Substitutions in a nanobody against a DUF3168 domain-containing protein

The target is a DUF3168 domain-containing protein: MARKGLTQIELEMYAALEELMGNTIKGTFYPSEVRPLEATTEDAVLTVSNATADQIQEGRARLNIYVPDINNGGESLVPDKGRLAELEAITDTVVEKLNEADTAYTFDLFQATATIAVPGKSEHFVNIGIHFKLATFSN

The starting nanobody, numbered sequentially along its chain, is: EVQLVESGGGVVQPGGSLRLSCVASRIGYRIKFAAWYRQTPGNQRDWLATILSGGGTGYADSVKGRFTVSRDNAKNTVYLQMNSLRPEDTALYYCRDAKNDYWGQGTLVTVSS

Co-folded model of the target and the binder:
Amino acid sequence: MARKGLTQIELEMYAALEELMGNTIKGTFYPSEVRPLEATTEDAVLTVSNATADQIQEGRARLNIYVPDINNGGESLVPDKGRLAELEAITDTVVEKLNEADTAYTFDLFQATATIAVPGKSEHFVNIGIHFKLATFSN
Amino acid sequence: EVQLVESGGGVVQPGGSLRLSCVASRIGYRIKFAAWYRQTPGNQRDWLATILSGGGTGYADSVKGRFTVSRDNAKNTVYLQMNSLRPEDTALYYCRDAKNDYWGQGTLVTVSS
């Protein structure tokens, strides 16, 4: 496969991560932006944002893992720091699984894995920033 | 229901080593996503280390280089090897199944002269 659309790349990355996500997160692993806006479960979302194409097709993807805030005995909800730390720690395994699935790709990280608050909801997400390269010639 | 059972805690001098073990109470139950925590009185449990079914690991900065999490899939057992122990490592240590939210009762580690 020489050149691929963003949807195909996303679905291939989704397939490569499906078993890992199923053994790791408590909720649902979604491709693209299809997580319900009102969801309150621990879900993962994979999004491929852009790609350029020449002899090498390359771009960026994000794996966001949403973690509900918790009650720690106070009157307001707080980030689930223990759970966020557990999920941040899977970053290298995510990259490893992607690189194992299809040798036509090379995957690495474009940023340090970060935890980000979701505005207007009592949740935070782990943001894993993935850079990919894909050879545009036949293997 | 499934309970995790920790063992291997005890009293050790500073600089010493201990190996903690974690097994599930139910025969045949496989721990897919395990984590180790510790807790001192009056505080929340602090995350220390994580191990995935495929062997991938992660560590808190406070224990990197001193603690090693591992697993033996044939024995269905998760381990925490603790080296270069310090008095501040004194705590109740818990194993957690982070996929299904099962916890053990904890095993006490005391690091004291």
């Amino acid at each position: 496969m020489a050149r691929k659309g963003l949807t195909q790349i996303e679905l291939e990355m989704y397939a490569a991560l499906e078993e890992l996500m199923g053994n790791t997160i408590k909720g649902t692993f979604y491709p693209s932006e299809v997580r319900p806006l009102e969801a309150t479960t621990e879900d993962a979302v994979l999004t491929v944002s852009n790609a350029t194409a020449d002899q090498i097709q390359e771009g960026r993807a994000r794996l966001n893992i949403y973690v509900p805030d918790i009650n720690n005995g106070g009157e307001s909800l707080v980030p689930d720091k223990g759970r966020l730390a557990e999920l941040e720690a899977i970053t290298d395994t995510v990259v490893e699984k992607l690189n194992e699935a299809d040798t036509a790709y090379t995957f690495d990280l474009f940023q340090a894995t970060a935890t980000i608050a979701v505005p207007g909801k009592s949740e935070h997400f782990v943001n894993i920033g993935i850079h990919f390269k894909l050879a545009t010639f036949s293997n | 229901e499934v309970q995790l059972v920790e063992s291997g805690g005890g009293v050790v001098q500073p600089g010493g080593s201990l190996r903690l073990s974690c097994v599930a109470s139910r025969i045949g139950y496989r721990i897919k996503f395990a984590a180790w925590y510790r807790q001192t009185p009056g505080n929340q449990r602090d995350w220390l280390a994580t191990i995935l079914s495929g062997g991938g690991t992660g560590y808190a900065d406070s224990v990197k280089g001193r603690f090693t999490v591992s697993r033996d899939n044939a024995k269905n057992t998760v381990y925490l090897q603790m080296n270069s122990l310090r008095p501040e490592d004194t705590a109740l240590y818990y194993c957690r199944d982070a996929k299904n939210d099962y916890w053990g009762q904890g095993t006490l580690v005391t690091v004291s002269s």

All structures here are predicted, and every outcome is computed from them rather than measured.

What happens with R96G, in the nanobody's CDR3? R96 forms a salt bridge with target E86 and rests against it, close to the target's positively charged K26 and R83. The variant ranks far lower than the starting design, which remains the incumbent, the best design so far. No reliable pose is predicted, plausibly because glycine leaves E86 without its charge partner.

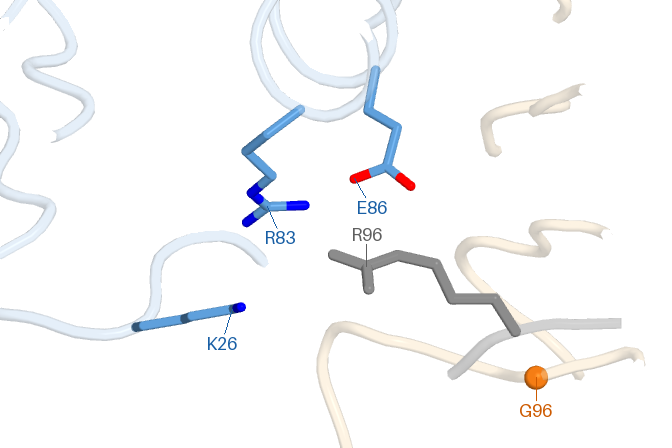
R96G is shown with the old side chain in gray, the new residue in orange and target K26, R83 and E86 in blue. The close-ups each come from a single predicted structure, whose polar contacts are dashed; some don't hold up in repeat predictions, and the text doesn't count them.

How does G56I fare in CDR2, where the glycine only grazes target T93? It ranks far below the incumbent. The complex cannot be modelled with confidence, so the cause is uncertain, but a branched side chain may crowd the site or strain a loop that relies on glycine's flexibility.

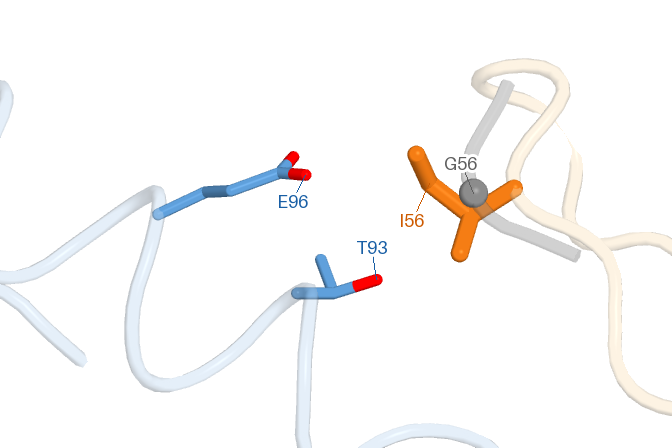
G56I is shown with target T93 and E96.

What does R96K do to the CDR3 position that pairs with target E86 and lies near target K26 and R83? This variant ranks higher and becomes the incumbent. Lysine keeps the salt bridge and the packing with E86, and it is still near R83 but no longer near K26. The likely benefit is the same attraction with less repulsion between like charges.

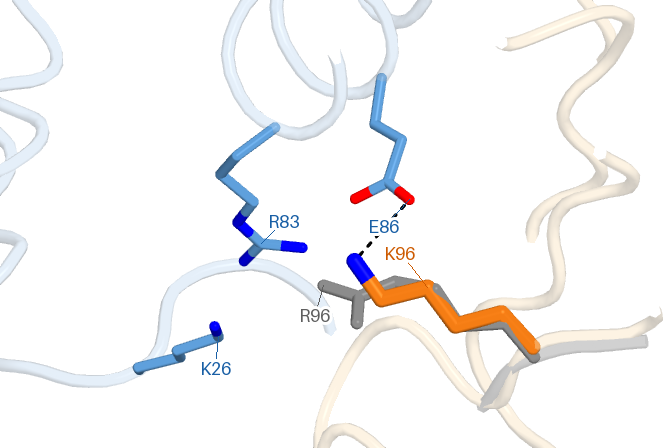
R96K is shown with target K26, R83 and E86.

What follows from G58M, at a CDR2 glycine in faint contact with target A89? The ranking falls far lower. The variant has no dependable pose, though a reasonable guess is that methionine needs more room than this spot beside the target helix offers.

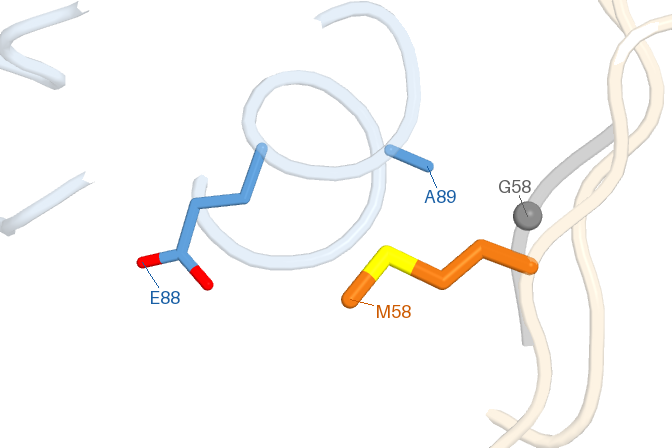
G58M appears with target E88 and A89.

In CDR1, F33 lies against target T24 and E86, so what is the effect of F33W? The variant ranks far lower than the incumbent, and its placement on the target is uncertain. Tryptophan is also aromatic, but its larger double ring may not fit the space that phenylalanine occupies.

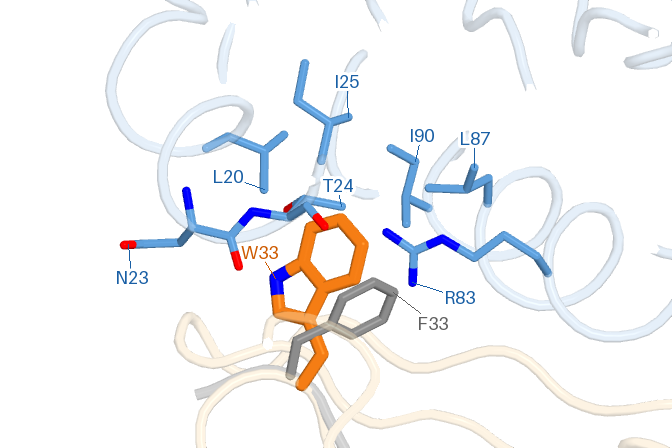
F33W is laid onto the incumbent's pose, among target residues including T24, R83, L87 and I90.

How does F33I compare, replacing the same ring against target T24 and E86 with a branched aliphatic side chain? It too ranks far lower. Isoleucine contacts target N23 and T24 but no longer packs against E86. Branching close to the backbone probably leaves it the wrong shape to span the gap between T24 and E86.

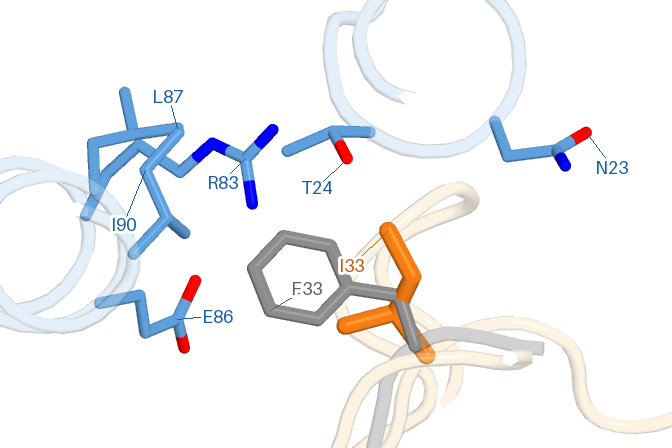
F33I is shown with target residues including N23, T24 and E86.

What comes of A98T in CDR3, where the alanine's backbone hydrogen-bonds to target R83? The result is a far lower rank. No trustworthy pose emerges to explain it, but threonine's branched side chain may be too wide for this part of the loop.

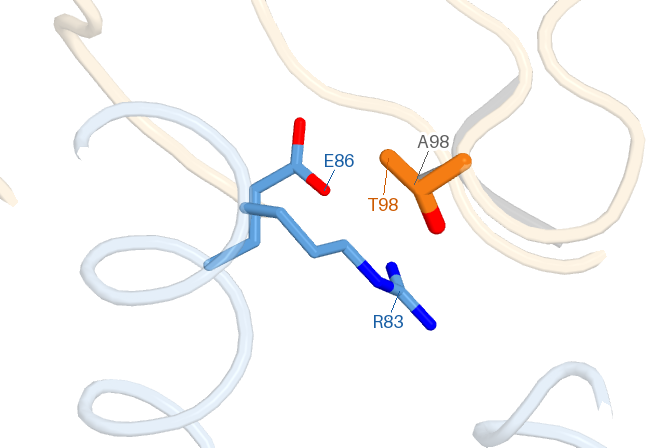
A98T appears with target R83 and E86.

K99 in CDR3 hydrogen-bonds to the backbone of target G22 and I25, so how does K99S rank? It lands far lower than the incumbent. Serine only brushes target N23 and K26, and the backbone hydrogen bonds are gone. Lysine's length probably matters because it delivers an amino group to backbone carbonyls that serine cannot reach.

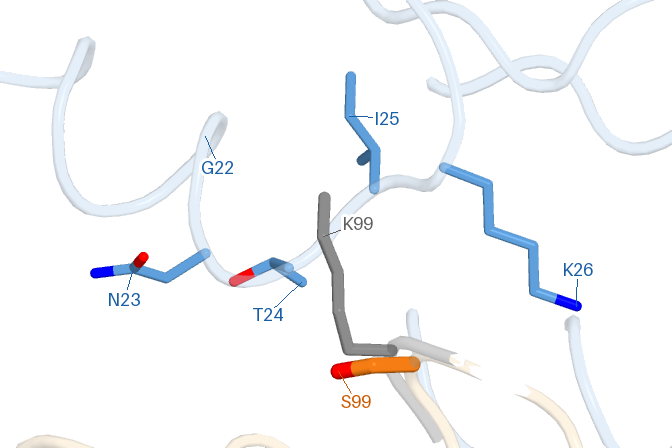
K99S is shown with the target stretch from G22 to K26.

What about D101Q, at the CDR3 aspartate that forms a salt bridge with target K26? The variant ranks lower. Glutamine still lies against K26, but it is neutral, and simple contact apparently does not make up for the lost charge pair.

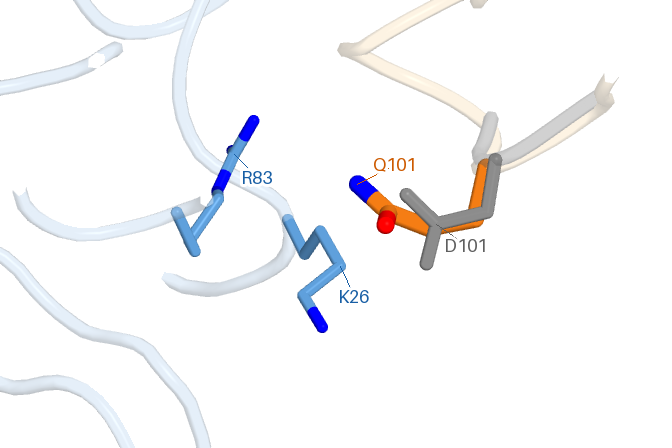
D101Q is shown with target K26 and R83.

Where does F33L stand, with leucine taking the place of the CDR1 ring that meets target T24 and E86? It ranks lower than the incumbent. Leucine keeps the contact with T24 and loses the one with E86. As with isoleucine, this suggests that being hydrophobic is not enough and that reach matters too.

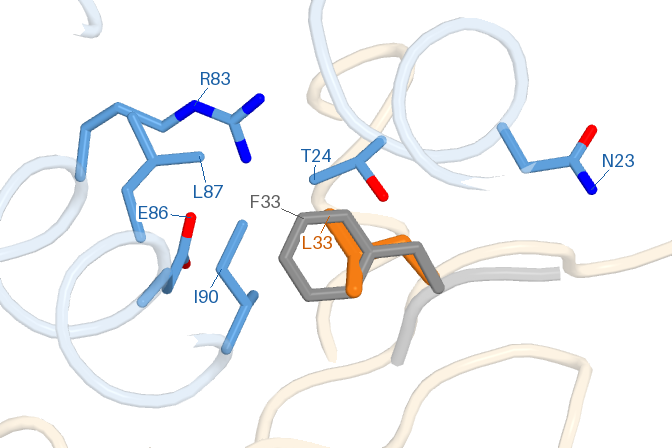
F33L appears with target residues including T24, E86 and I90.

What happens when K99Y puts tyrosine where the CDR3 lysine bonds to the backbone of target G22 and I25? The variant drops far lower, with no convincing pose. Tyrosine is long and can donate a hydrogen bond, but its rigid, uncharged ring is probably a poor substitute for a flexible chain with a positive tip.

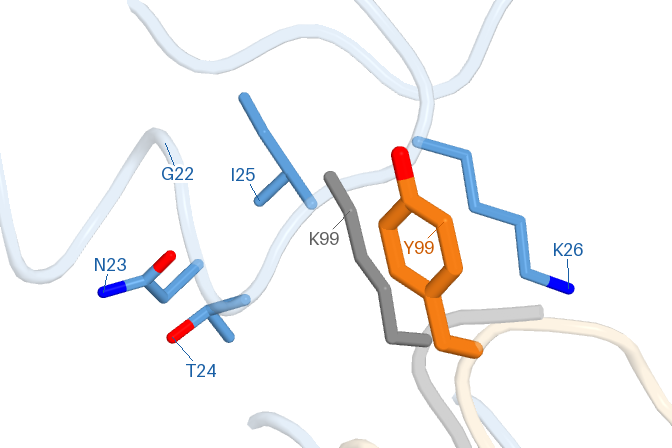
K99Y is shown with target G22 through K26.

How does A98S fare, adding a hydroxyl to the CDR3 alanine whose backbone bonds to target R83? It ranks higher, and the new incumbent carries both R96K and A98S. Serine hydrogen-bonds to target E86, while the bond to R83 disappears and the nanobody's K96 stops packing against E86. A small donor beside the carboxylate seems to be worth those losses. Threonine offers a hydroxyl too, so its extra methyl group may be what counts against it.

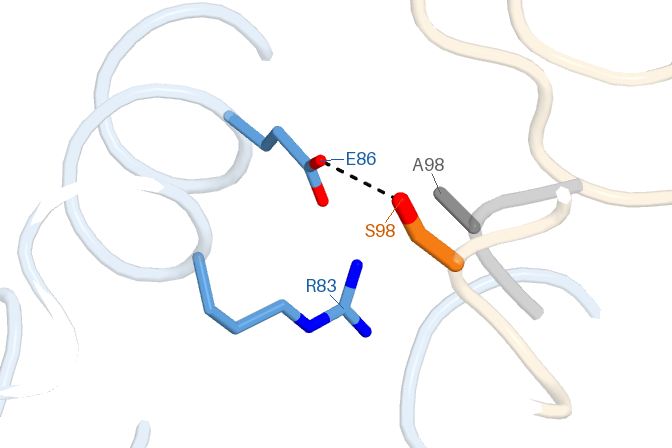
A98S is shown with target R83 and E86.

With CDR3 S98 now hydrogen-bonded to target E86, what does S98N do? It sends the ranking far lower, and the complex is no longer predicted with confidence. Asparagine can also donate hydrogen bonds, so size is the likelier problem, in keeping with the threonine result.

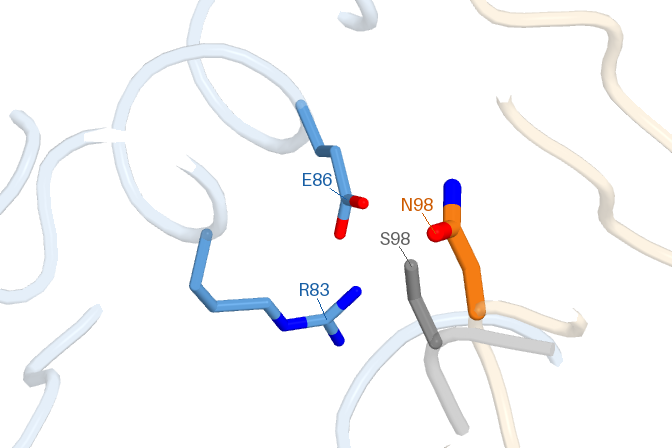
S98N appears with target R83 and E86.

What is the outcome of F33M, given that the incumbent's CDR1 phenylalanine contacts target T24, E86 and I90? The variant ranks higher and takes over as incumbent, adding F33M to R96K and A98S. Methionine gives up I90 but rests against both T24 and E86, which neither isoleucine nor leucine does. Its flexible, unbranched chain may fit between them more easily than a ring, although the contacts alone do not explain its advantage over phenylalanine.

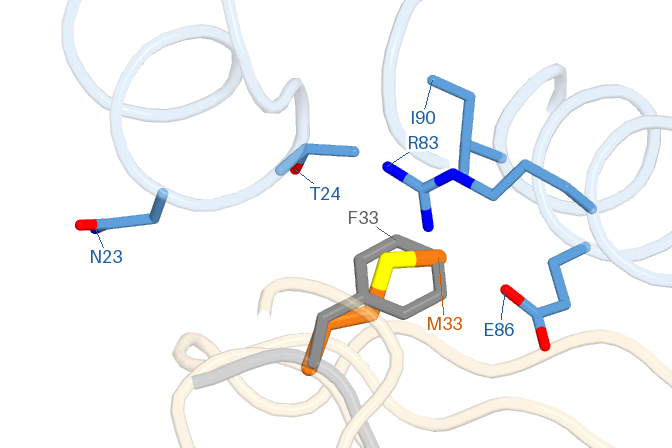
F33M is shown with target residues including T24, E86 and I90.

How does K32N rank, at a CDR1 lysine that only skims target N23? It comes out lower than the incumbent. Asparagine touches N23 just as lightly, but the nanobody's S53, in CDR2, loses its hydrogen bond to that residue. The effect may therefore be indirect, with K32 helping to position the neighbouring loop.

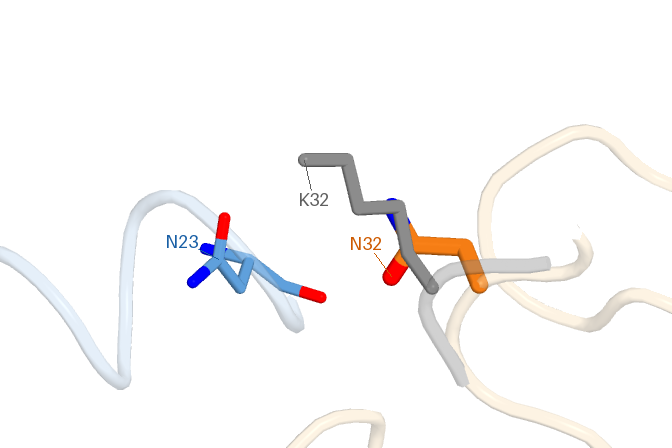
K32N is shown with target N23.

What follows from R30S, at a CDR1 arginine with no consistent contact with the target? The variant ranks about level with the incumbent, and the substitution is not carried forward. Serine makes no lasting contact either, so this side chain probably contributes little to the interface.

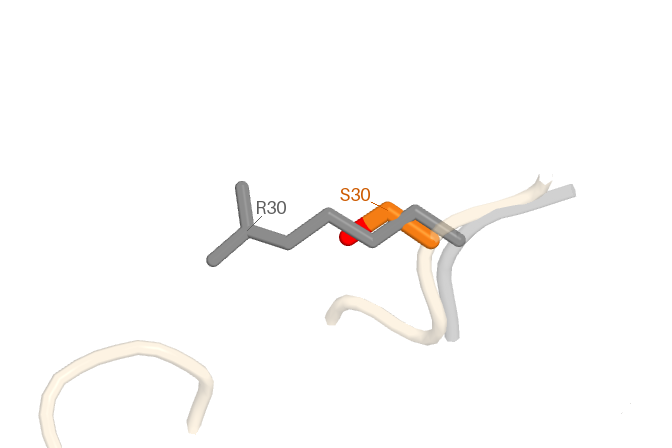
R30S is shown with no target residue close enough to be drawn.

What does M33L do, replacing the CDR1 methionine that lies against target T24 and E86? This variant ranks far lower. Leucine again keeps only the T24 contact. Because the two side chains are similar in size and both hydrophobic, the difference probably comes from shape and the ability to reach E86.

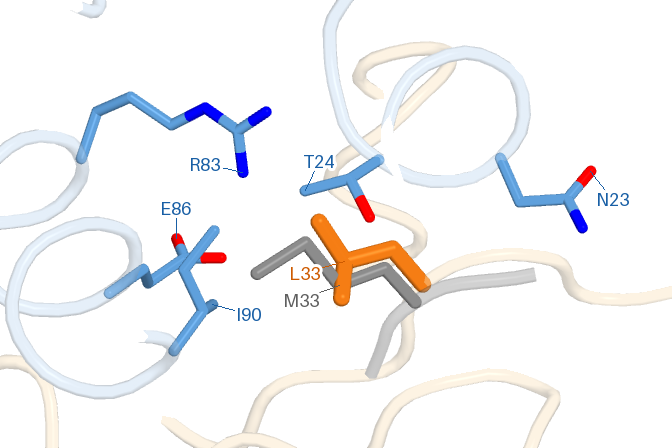
M33L appears with target residues including T24, E86 and I90.

How does G56V fare, at the CDR2 glycine that lightly touches target T93? It ranks far below the incumbent. Valine packs against T93, and the nanobody's Q44 gains a contact with target N72, but its S53 loses the hydrogen bond to target N23. These scattered changes suggest that a branched side chain shifts the loop or the whole nanobody, which would also fit the isoleucine result at this position.

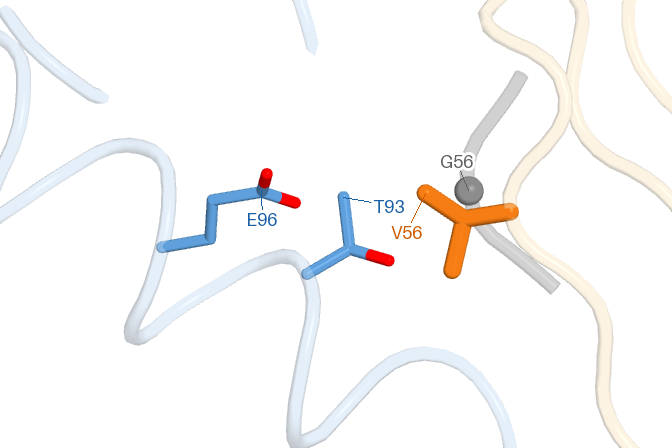
G56V is shown with target T93 and E96.

The best design overall carries F33M, R96K and A98S. It ranks far higher than the starting nanobody, and its interface is predicted with confidence. Its sequence is: EVQLVESGGGVVQPGGSLRLSCVASRIGYRIKMAAWYRQTPGNQRDWLATILSGGGTGYADSVKGRFTVSRDNAKNTVYLQMNSLRPEDTALYYCKDSKNDYWGQGTLVTVSS

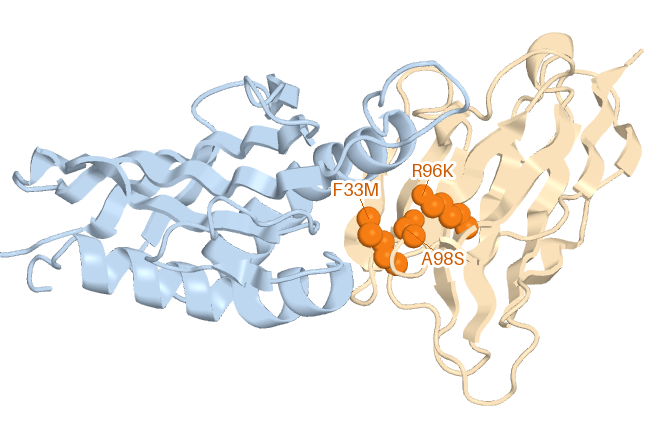
The whole final complex is shown with the target in pale blue, the nanobody in pale orange and the side chains that differ from the start as orange spheres.

The predictions favor a binder that surrounds target E86. That means a positive charge at nanobody position 96, where lysine outranks arginine, and a small hydrogen-bond donor, serine, at 98. At 33 they favor a hydrophobic side chain that reaches both target T24 and E86, with methionine ahead of phenylalanine. Nearby, they favor lysine at 99 for the backbone of target G22 and I25, and aspartate at 101 opposite target K26.

Other nanobody residues support the modelled interface, though no variant tests them directly. A35 and framework Y37 contact target E86, with Y37 hydrogen-bonding to it and to the backbone of target G82. Framework W47 covers target A85, E86 and A89, while in CDR2, L52 lies against target I90 and T93, and S53 bonds to target N23.

In the nanobody, the predictions argue against tryptophan, isoleucine or leucine at 33, threonine or asparagine at 98, and removing the charge at 96, 99 or 101. They also favor keeping K32 and avoiding bulky replacements for G56 and G58, even though these residues make only light contact with the target.